Scientist: The target is a nuclear transport factor 2 family protein from Mycobacterium sp. URHB0044: MGTTGWTEMSIDQTVTDYFSAVENGDFDALDRIYDANVRIWHNFSGATQPRDVNIDTLRQVSEEGSLNYAVLERRIVGDRVIQRHNVHFTSRAGATVTMPAAIFITVDNGRITEIDEYVDGAQASNVLTRLR

The starting nanobody, numbered sequentially along its chain, is: QVQLQESGGGLVQAGGSLRLSCAASGRIYIVLRMGWYRQAPGKERELVATISFFGLIDYADSVRGRFTIARDNAKNTVYLQMNSLNPEDTAVYYCNADVQLVDERGSYDYWGQGTQVTVSS

Computed backbone of the complex, before any changes:
Amino acid sequence: MGTTGWTEMSIDQTVTDYFSAVENGDFDALDRIYDANVRIWHNFSGATQPRDVNIDTLRQVSEEGSLNYAVLERRIVGDRVIQRHNVHFTSRAGATVTMPAAIFITVDNGRITEIDEYVDGAQASNVLTRLR
Amino acid sequence: QVQLQESGGGLVQAGGSLRLSCAASGRIYIVLRMGWYRQAPGKERELVATISFFGLIDYADSVRGRFTIARDNAKNTVYLQMNSLNPEDTAVYYCNADVQLVDERGSYDYWGQGTQVTVSS
């Protein structure tokens, strides 16, 4: 395995650790994985979030339910991960919503410096609430 | 920093229908939850319906089966389709949103100015 393969394994592990931290609600891990100047953008906002604001958003989401990521495809191109996945949100009441997404993640020295995520939220609006 | 603009209220005969809209504007990162409350004269404000960004819906028992809530996340807009209206539905209807702002921690509740719905016999 060449030198490029070792760098790609490190980038892959950083991104895998990121998704595990989100799924587990491990916000201390997210604080370590994010670069201090990370920029996080989602298509539904049109704006970027800095590190601490993004972590707080994820904390608020975790209070309403849990996130799970089903990876469909991941490719590493230079310092960037390009991934297609399904985001599964399960509410505290057990209702589940699935949102297809594509994400671009830039990694530098084992830290995430940029996230751009395109989430298809159209299917979420069709999910029926559980019986009260 | 965020404005909620309701529309669609008015006068309708019993058995009729109305559709309310509410659009949120401002420095919004995500609208976590949107919904409708109503207040009839002499009564306390009560929940009508809410819908989360993820599409999780809650209805008051008094409107279940007659009202439908939906949202368009791209426009930060919530809609309330009100069918089979009766005089007891007469109230001022208020849009409410729980909003995460750009560059700020936490979320904030915002309220619209209200739109009158009047259902005549």
């Amino acid at each position: 395995m060449g030198t490029t393969g070792w760098t790609e394994m490190s980038i892959d592990q950083t991104v895998t650790d990121y998704f595990s931290a989100v799924e587990n609600g491990d916000f201390d891990a997210l604080d370590r994985i994010y670069d201090a100047n990370v920029r996080i953008w989602h298509n539904f906002s049109g704006a970027t979030q800095p590190r601490d604001v993004n972590i707080d958003t994820l904390r608020q989401v975790s209070e309403e339910g849990s996130l799970n990521y089903a990876v469909l495809e991941r490719r590493i191109v230079g310092d960037r991960v390009i991934q297609r996945h399904n985001v599964h949100f399960t509410s505290r009441a057990g209702a589940t919503v699935t949102m297809p997404a594509a994400i671009f993640i830039t990694v530098d020295n084992g830290r995430i410096t940029e996230i751009d995520e395109y989430v298809d939220g159209a299917q979420a609006s069709n999910v029926l609430t559980r019986l009260r | 920093q965020v404005q909620l603009q309701e529309s669609g209220g008015g006068l309708v005969q019993a058995g009729g229908s109305l559709r309310l809209s509410c659009a949120a504007s401002g420095r919004i990162y995500i609208v976590l939850r949107m919904g409708w409350y109503r207040q009839a004269p002499g009564k306390e404000r009560e929940l009508v319906a809410t819908i989360s960004f993820f599409g999780l819906i809650d209805y008051a028992d008094s409107v279940r089966g007659r009202f439908t809530i939906a949202r368009d996340n791209a426009k930060n807009t919530v809609y309330l389709q009100m069918n089979s209206l009766n005089p007891e539905d007469t109230a001022v209807y208020y849009c409410n949103a729980d909003v995460q702002l750009v560059d700020e921690r936490g979320s904030y509740d915002y309220w619209g100015q209200g739109t009158q719905v009047t259902v005549s016999s």

Colleague: Every structure and binding outcome here is computed, not measured.

Scientist: What does the first trial, Gln100Leu/Arg105Leu in the binder's CDR3, do?

Colleague: Computed binding goes up, and both substitutions are kept. Gln100 hydrogen-bonds to target Thr57 and Gln60, whereas Leu100 rests against them. Leu105 gives up arginine's salt bridge to target Asp52 and lies against Val53 and Asp56. This helix may suit nonpolar side chains, but the pose also shifts, adding contacts for binder Tyr29 and Leu56, so the cause is uncertain.

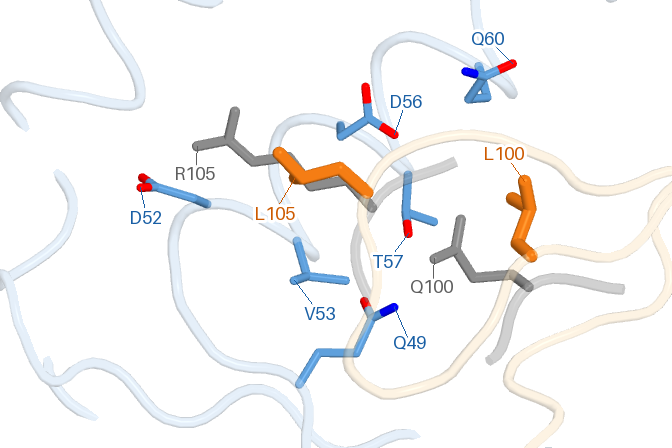
Gln100Leu/Arg105Leu, with old side chains gray and new ones orange, near target Asp52, Val53, Asp56, Thr57 and Gln60 in blue. These views use one predicted model apiece and draw its polar contacts as dashes; the discussion ignores those that don't recur across predictions.

Scientist: Building on that, what about Leu56Asp/Leu100Glu?

Colleague: It sends computed binding down, so the leucines stay. In CDR2, Asp56 loses leucine's packing with target Phe89 and Val97 and sits near Glu64. Glu100 hydrogen-bonds to target Thr57 but approaches the target's Asp56. Lost nonpolar contact and repulsion between acids are both plausible costs.

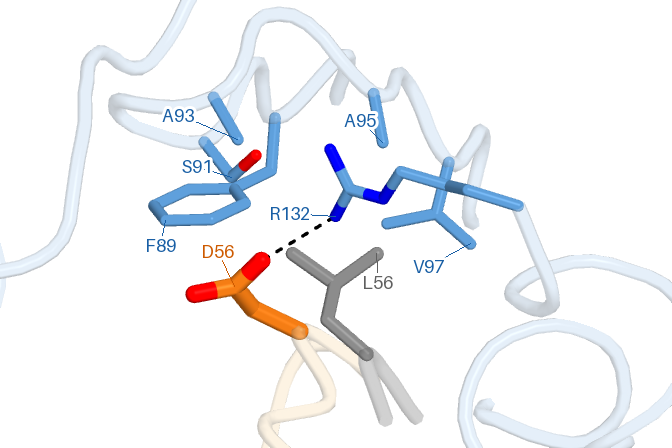
Leu56Asp beside target Phe89, Ser91, Ala95 and Val97.

Scientist: How does Leu32Val/Gly55Asn, in CDR1 and CDR2, fare?

Colleague: Computed binding goes down sharply. Val32 retains only a faint contact with target Glu64, while Asn55 presses on target Ala124, which glycine just grazes. These small changes hardly explain the drop, though position 55 may need glycine's small size or backbone freedom.

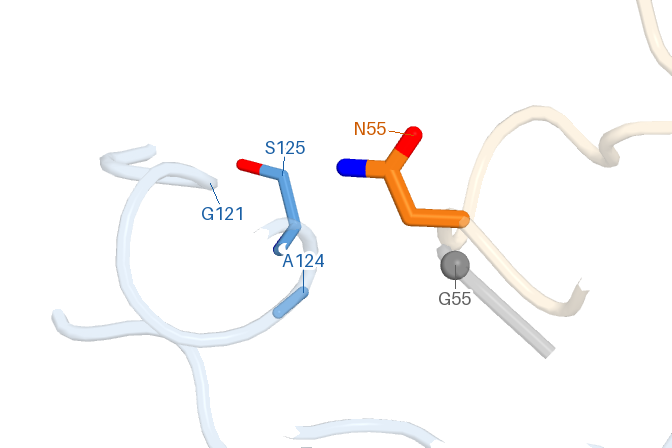
Gly55Asn near target Gly121, Ala124 and Ser125.

Scientist: And Tyr29Gln/Ile57Thr/Leu101Tyr, one in each CDR?

Colleague: With these, computed binding goes down. Tyr29 hydrogen-bonds to target His42 and also lies against Phe44, Ser45, Gln49 and Thr57. Gln29 covers less, hydrogen-bonding to target Gln49 and Thr57. Binder positions 57 and 101 are marginal contacts before and after, and the trial cannot separate the three effects.

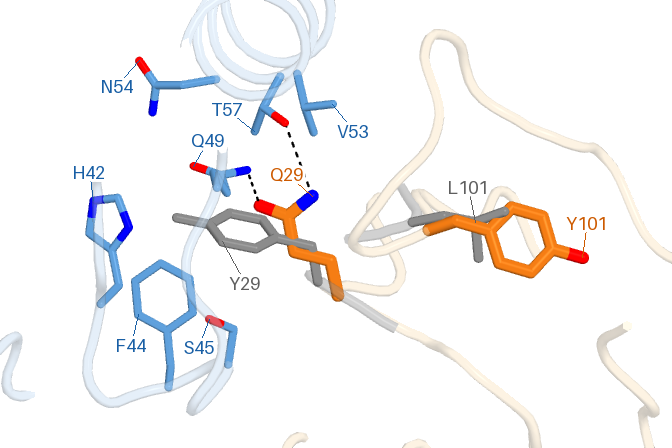
Tyr29Gln/Leu101Tyr with target His42, Gln49, Val53 and Thr57.

Scientist: What happens with Tyr29Phe/Ile57Ala?

Colleague: Computed binding goes far down. Lacking the hydroxyl, Phe29 loses the hydrogen bond to target His42 and keeps only Ser45 and Gln49 as partners. Ala57 loses isoleucine's glancing contact with target Val127 and Arg130. Either loss could matter.

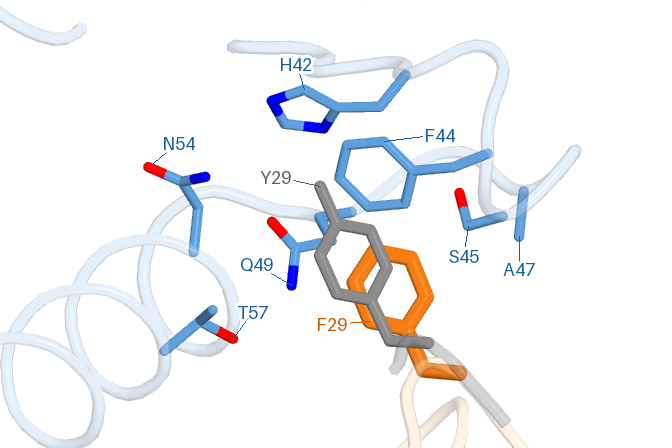
Tyr29Phe among target His42, Phe44, Ser45 and Gln49.

Scientist: What does Glu104Arg/Ser107Met do in CDR3?

Colleague: It moves computed binding up, making this the best design so far. The contacts don't explain it: before and after, position 104 only brushes target Val53, and 107 target Gln60. Replacing an acid with a base might suit a target helix bearing Asp52 and Asp56.

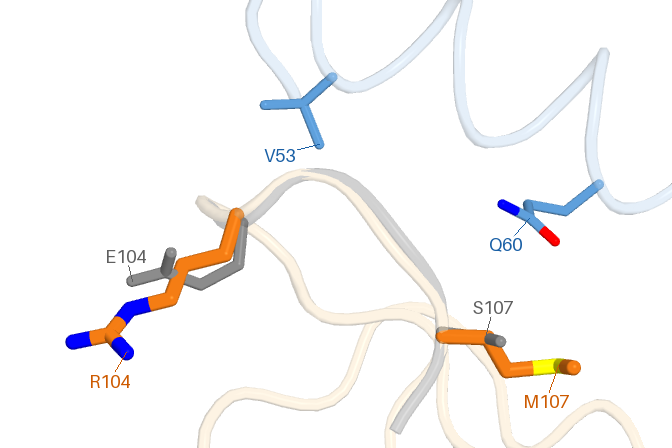
Glu104Arg/Ser107Met near target Val53 and Gln60.

Scientist: From there, how about Val102Ile/Met107Ser?

Colleague: Computed binding goes down, so Val102 and Met107 remain. Isoleucine meets target Ala47 as valine does, and the restored serine skims target Gln60. Elsewhere, a backbone hydrogen bond between binder Gly55 and target Ala124, present in the best design so far, disappears. Nothing local clearly accounts for the result.

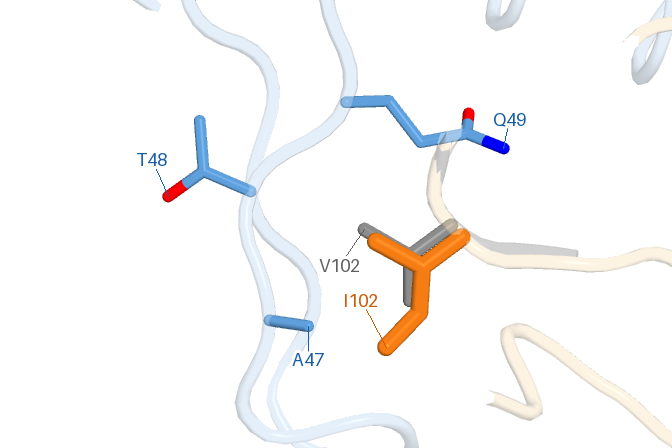
Val102Ile beside target Ala47, Thr48 and Gln49.

Scientist: What comes of Arg33Asn/Phe53Val, in CDR1 and CDR2?

Colleague: A large step down in computed binding. Asn33 cannot replace arginine's salt bridge with target Glu64, and Val53 no longer reaches target Phe44, where the phenylalanine ring rests. The pose shifts, and backbone hydrogen bonds to target Gln49 and Ala124 vanish. The charge pair, the aromatic pair or both probably help position the binder.

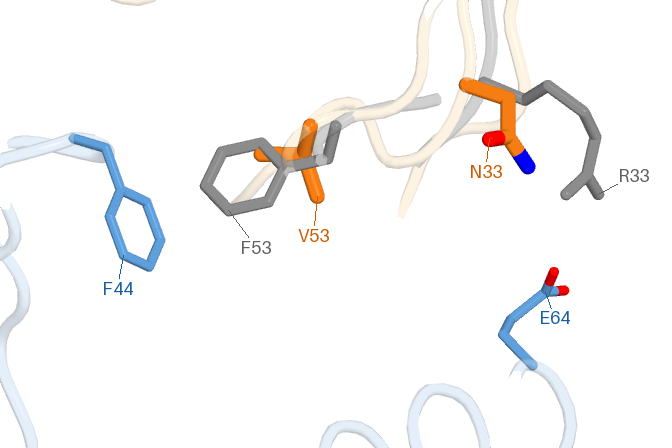
Arg33Asn/Phe53Val with target Phe44 and Glu64.

Scientist: And Phe54Ile/Leu100Lys/Gly106Asn, across CDR2 and CDR3?

Colleague: Computed binding goes down steeply, and no reliable arrangement of the complex emerges. Beforehand, Phe54 sits among target Val61, Phe89 and Met99, Leu100 lies against the helix, and Gly106's backbone hydrogen-bonds to target Asp56. Removing a ring from that hydrophobic cluster could be costly, but the new contacts are unknown.

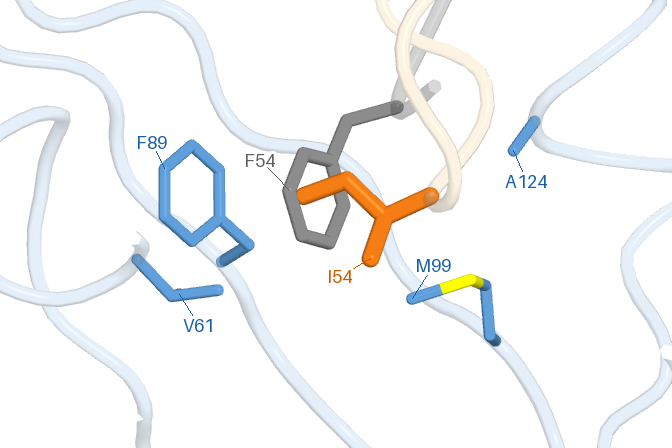
Phe54Ile with target Val61, Phe89 and Met99.

Scientist: Where does Tyr29Ile/Phe53Ile/Arg104Met lead?

Colleague: Far down in computed binding, again with the binder's placement uncertain. The substitutions remove two rings that touch target Phe44, the hydrogen bond to target His42, and a peripheral positive charge. Branched isoleucines may fit poorly where flat rings lie, though none of the three is isolated.

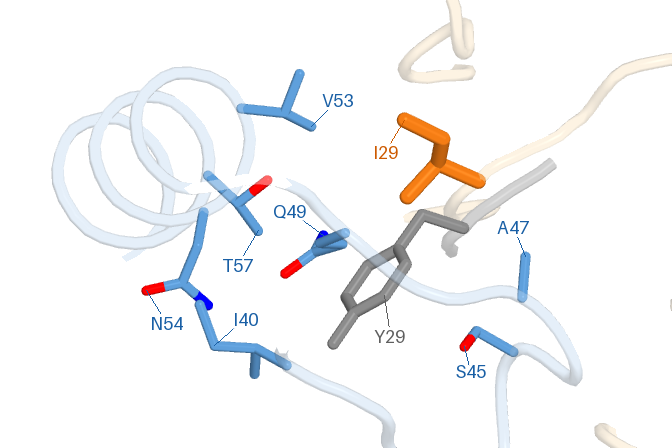
Tyr29Ile near target Ser45, Gln49 and Thr57.

Scientist: What about Arg33Pro/Leu105Val?

Colleague: Computed binding goes down a long way. Val105 keeps leucine's partners, target Val53 and Asp56, whereas Pro33 loses the salt bridge to target Glu64. That makes position 33 the likelier cause, especially as proline also restricts the backbone and removes its amide hydrogen.

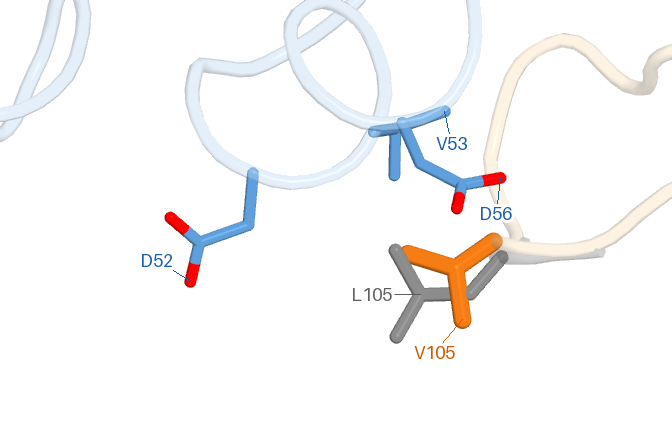
Leu105Val against target Asp52, Val53 and Asp56.

Scientist: How does Gly55Glu/Leu56Phe/Leu101Val compare with the best design so far?

Colleague: Its computed binding is down markedly. Phe56 spreads beyond target Phe89 to Ser91, Ala95, Thr96 and Val97. However, Glu55 touches target Ala124 without glycine's backbone hydrogen bond, and Val101 loses the backbone bond to target Gln49. Broader contact at one position evidently doesn't guarantee a better interface.

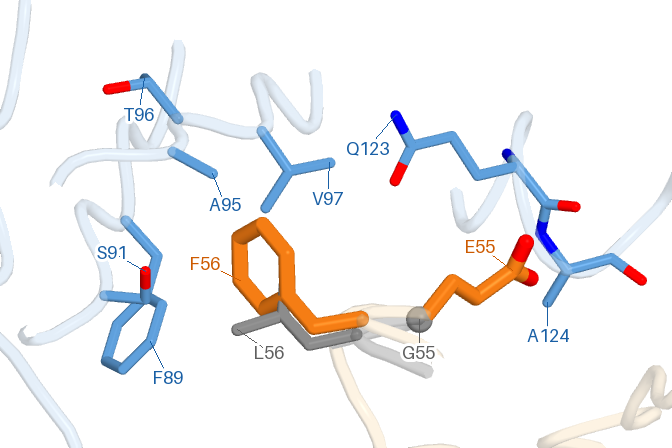
Gly55Glu/Leu56Phe with target Phe89, Ser91, Val97 and Ala124.

Scientist: What is the result of Leu32Val/Arg33Ile/Leu105Ile?

Colleague: Computed binding goes sharply down. Val32 still meets target Glu64, and Ile105 adds target Asp52 to its partners. But Ile33 cannot form the salt bridge, and binder Gly55 loses its backbone bond. Three different replacements of Arg33 now accompany large drops, suggesting its charge matters, although each comes with other substitutions.

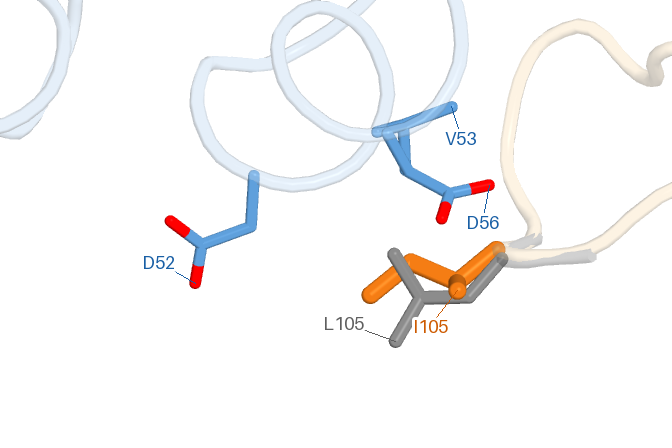
Leu105Ile beside target Asp52, Val53 and Asp56.

Scientist: And three aromatic substitutions, Ser52Tyr/Leu100Phe/Leu101Tyr?

Colleague: They take computed binding far down. Tyr52 grazes target Glu64, where serine has no lasting contact, and Tyr101 preserves the backbone bond to target Gln49. Phe100 reaches target Val61, while binder Phe54 loses that contact and Gly55 its backbone bond. The added bulk may be displacing CDR2.

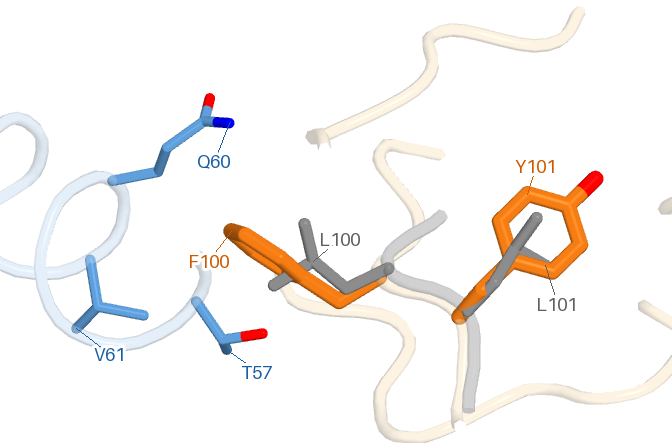
Leu100Phe/Leu101Tyr with target Thr57, Gln60 and Val61.

Scientist: What does Ile28Pro/Val102Tyr give, in CDR1 and CDR3?

Colleague: Computed binding goes down. Pro28, like isoleucine, scarcely reaches target Ser45, and Tyr102 finds no partner beyond valine's, target Ala47. The pose shifts and binder Gly55's backbone bond is lost, perhaps because of the stiffer loop or the larger side chain.

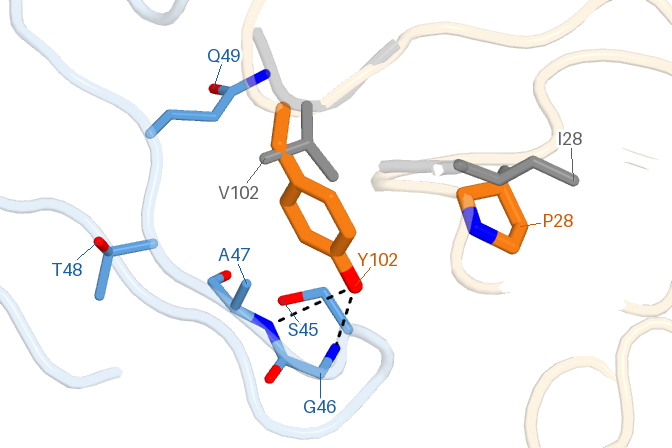
Ile28Pro/Val102Tyr along target Ser45, Ala47 and Gln49.

Scientist: How about Tyr29Arg/Phe54Tyr?

Colleague: Here computed binding goes down heavily. Arg29 forms a salt bridge with target Asp56 and a hydrogen bond to Thr57, but leaves His42, Phe44 and Ser45. Tyr54 keeps phenylalanine's partners and adds target Leu67. The pose shifts, losing the backbone bonds to target Gln49 and Ala124. Arginine may pull the binder out of place, or the new hydroxyl may suit its nonpolar surroundings poorly.

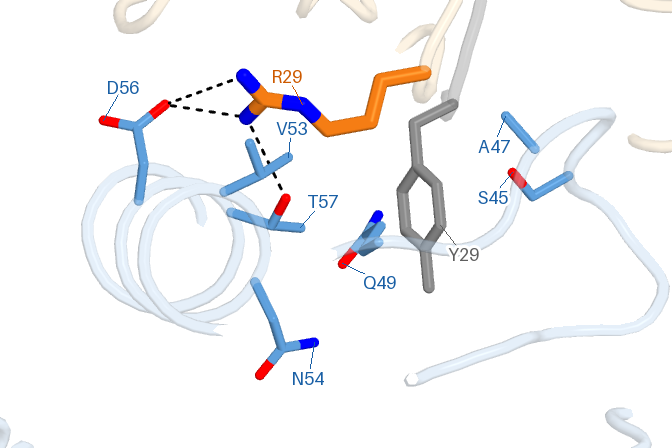
Tyr29Arg near target Gln49, Val53, Asp56 and Thr57.

Scientist: What follows from Tyr29Glu/Gly55Asp/Gly106Arg?

Colleague: Computed binding goes far down, with no trustworthy pose to read contacts from. Charges replace the ring beside target His42 and two glycines whose backbones bond to target Ala124 and Asp56. Burying charge or constraining those loops could each be responsible.

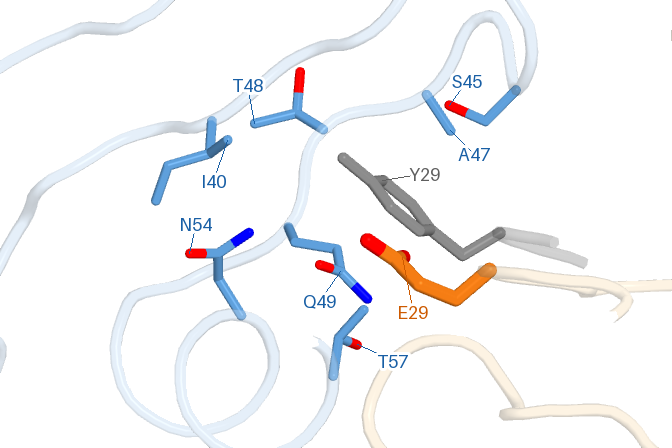
Tyr29Glu, laid onto the earlier design's pose, near target Ser45, Gln49 and Thr57.

Scientist: And Tyr29Gln/Ile30Met/Leu101Tyr, in CDR1 and CDR3?

Colleague: Computed binding goes up, and all three are kept. Gln29 hydrogen-bonds to target His42 and Ser45. Met30 retains isoleucine's contact with target Phe44 and extends to Val61, while Tyr101 holds the backbone bond to target Gln49. Binder Gly55's bond is lost, so it appears dispensable. Tyr29Gln/Leu101Tyr also features in the unfavorable trial with Ile57Thr. Flexible Met30 or retaining Ile57 may make the difference, but positions 104 and 107 differ too.

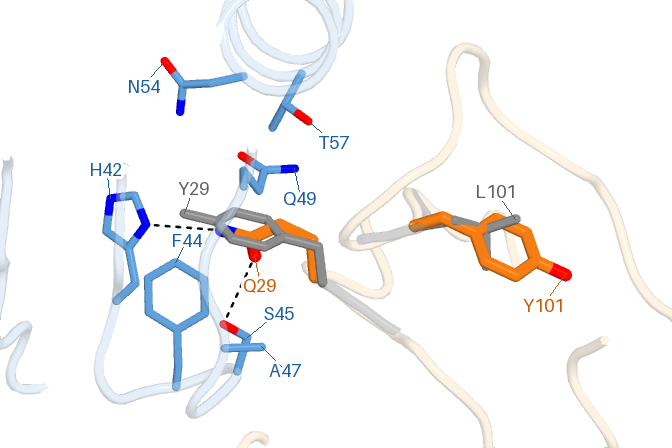
Tyr29Gln/Leu101Tyr with target His42, Phe44, Ser45 and Gln49.

Scientist: Which design is best overall?

Colleague: That one, with computed binding far up from the start. It carries Tyr29Gln/Ile30Met/Gln100Leu/Leu101Tyr/Glu104Arg/Arg105Leu/Ser107Met, and its sequence is: QVQLQESGGGLVQAGGSLRLSCAASGRIQMVLRMGWYRQAPGKERELVATISFFGLIDYADSVRGRFTIARDNAKNTVYLQMNSLNPEDTAVYYCNADVLYVDRLGMYDYWGQGTQVTVSS

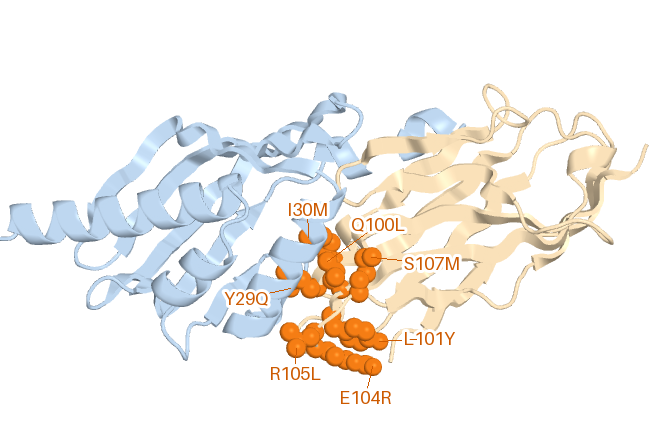
The final complex, with the target pale blue, the binder pale orange and side chains that differ from the start as orange spheres.

Scientist: So what does this target want from a binder?

Colleague: The predictions favor a hydrophobic center: Met30 and Phe53 against target Phe44, Phe54 among target Val61, Phe89 and Met99, and Leu56 beside target Phe89 and Val97. Leucines at 100 and 105 suit the target helix from Val53 to Gln60. The binder's framework residues Thr68, Ala70, Tyr79 and Gln81 also cover target Val127, Leu128 and Leu131, though no trial varies them.

Around that center, they favor a positive Arg33 opposite target Glu64, a neutral side chain at 29 that hydrogen-bonds to target His42, and backbone bonds from binder 101 and 106 to target Gln49 and Asp56. They disfavor designs that put acids at 56 and 100, replace Arg33, the phenylalanines at 53 and 54 or the glycines at 55 and 106, or crowd 52 and 100 with rings. Since every trial combines substitutions, each of these preferences is an inference.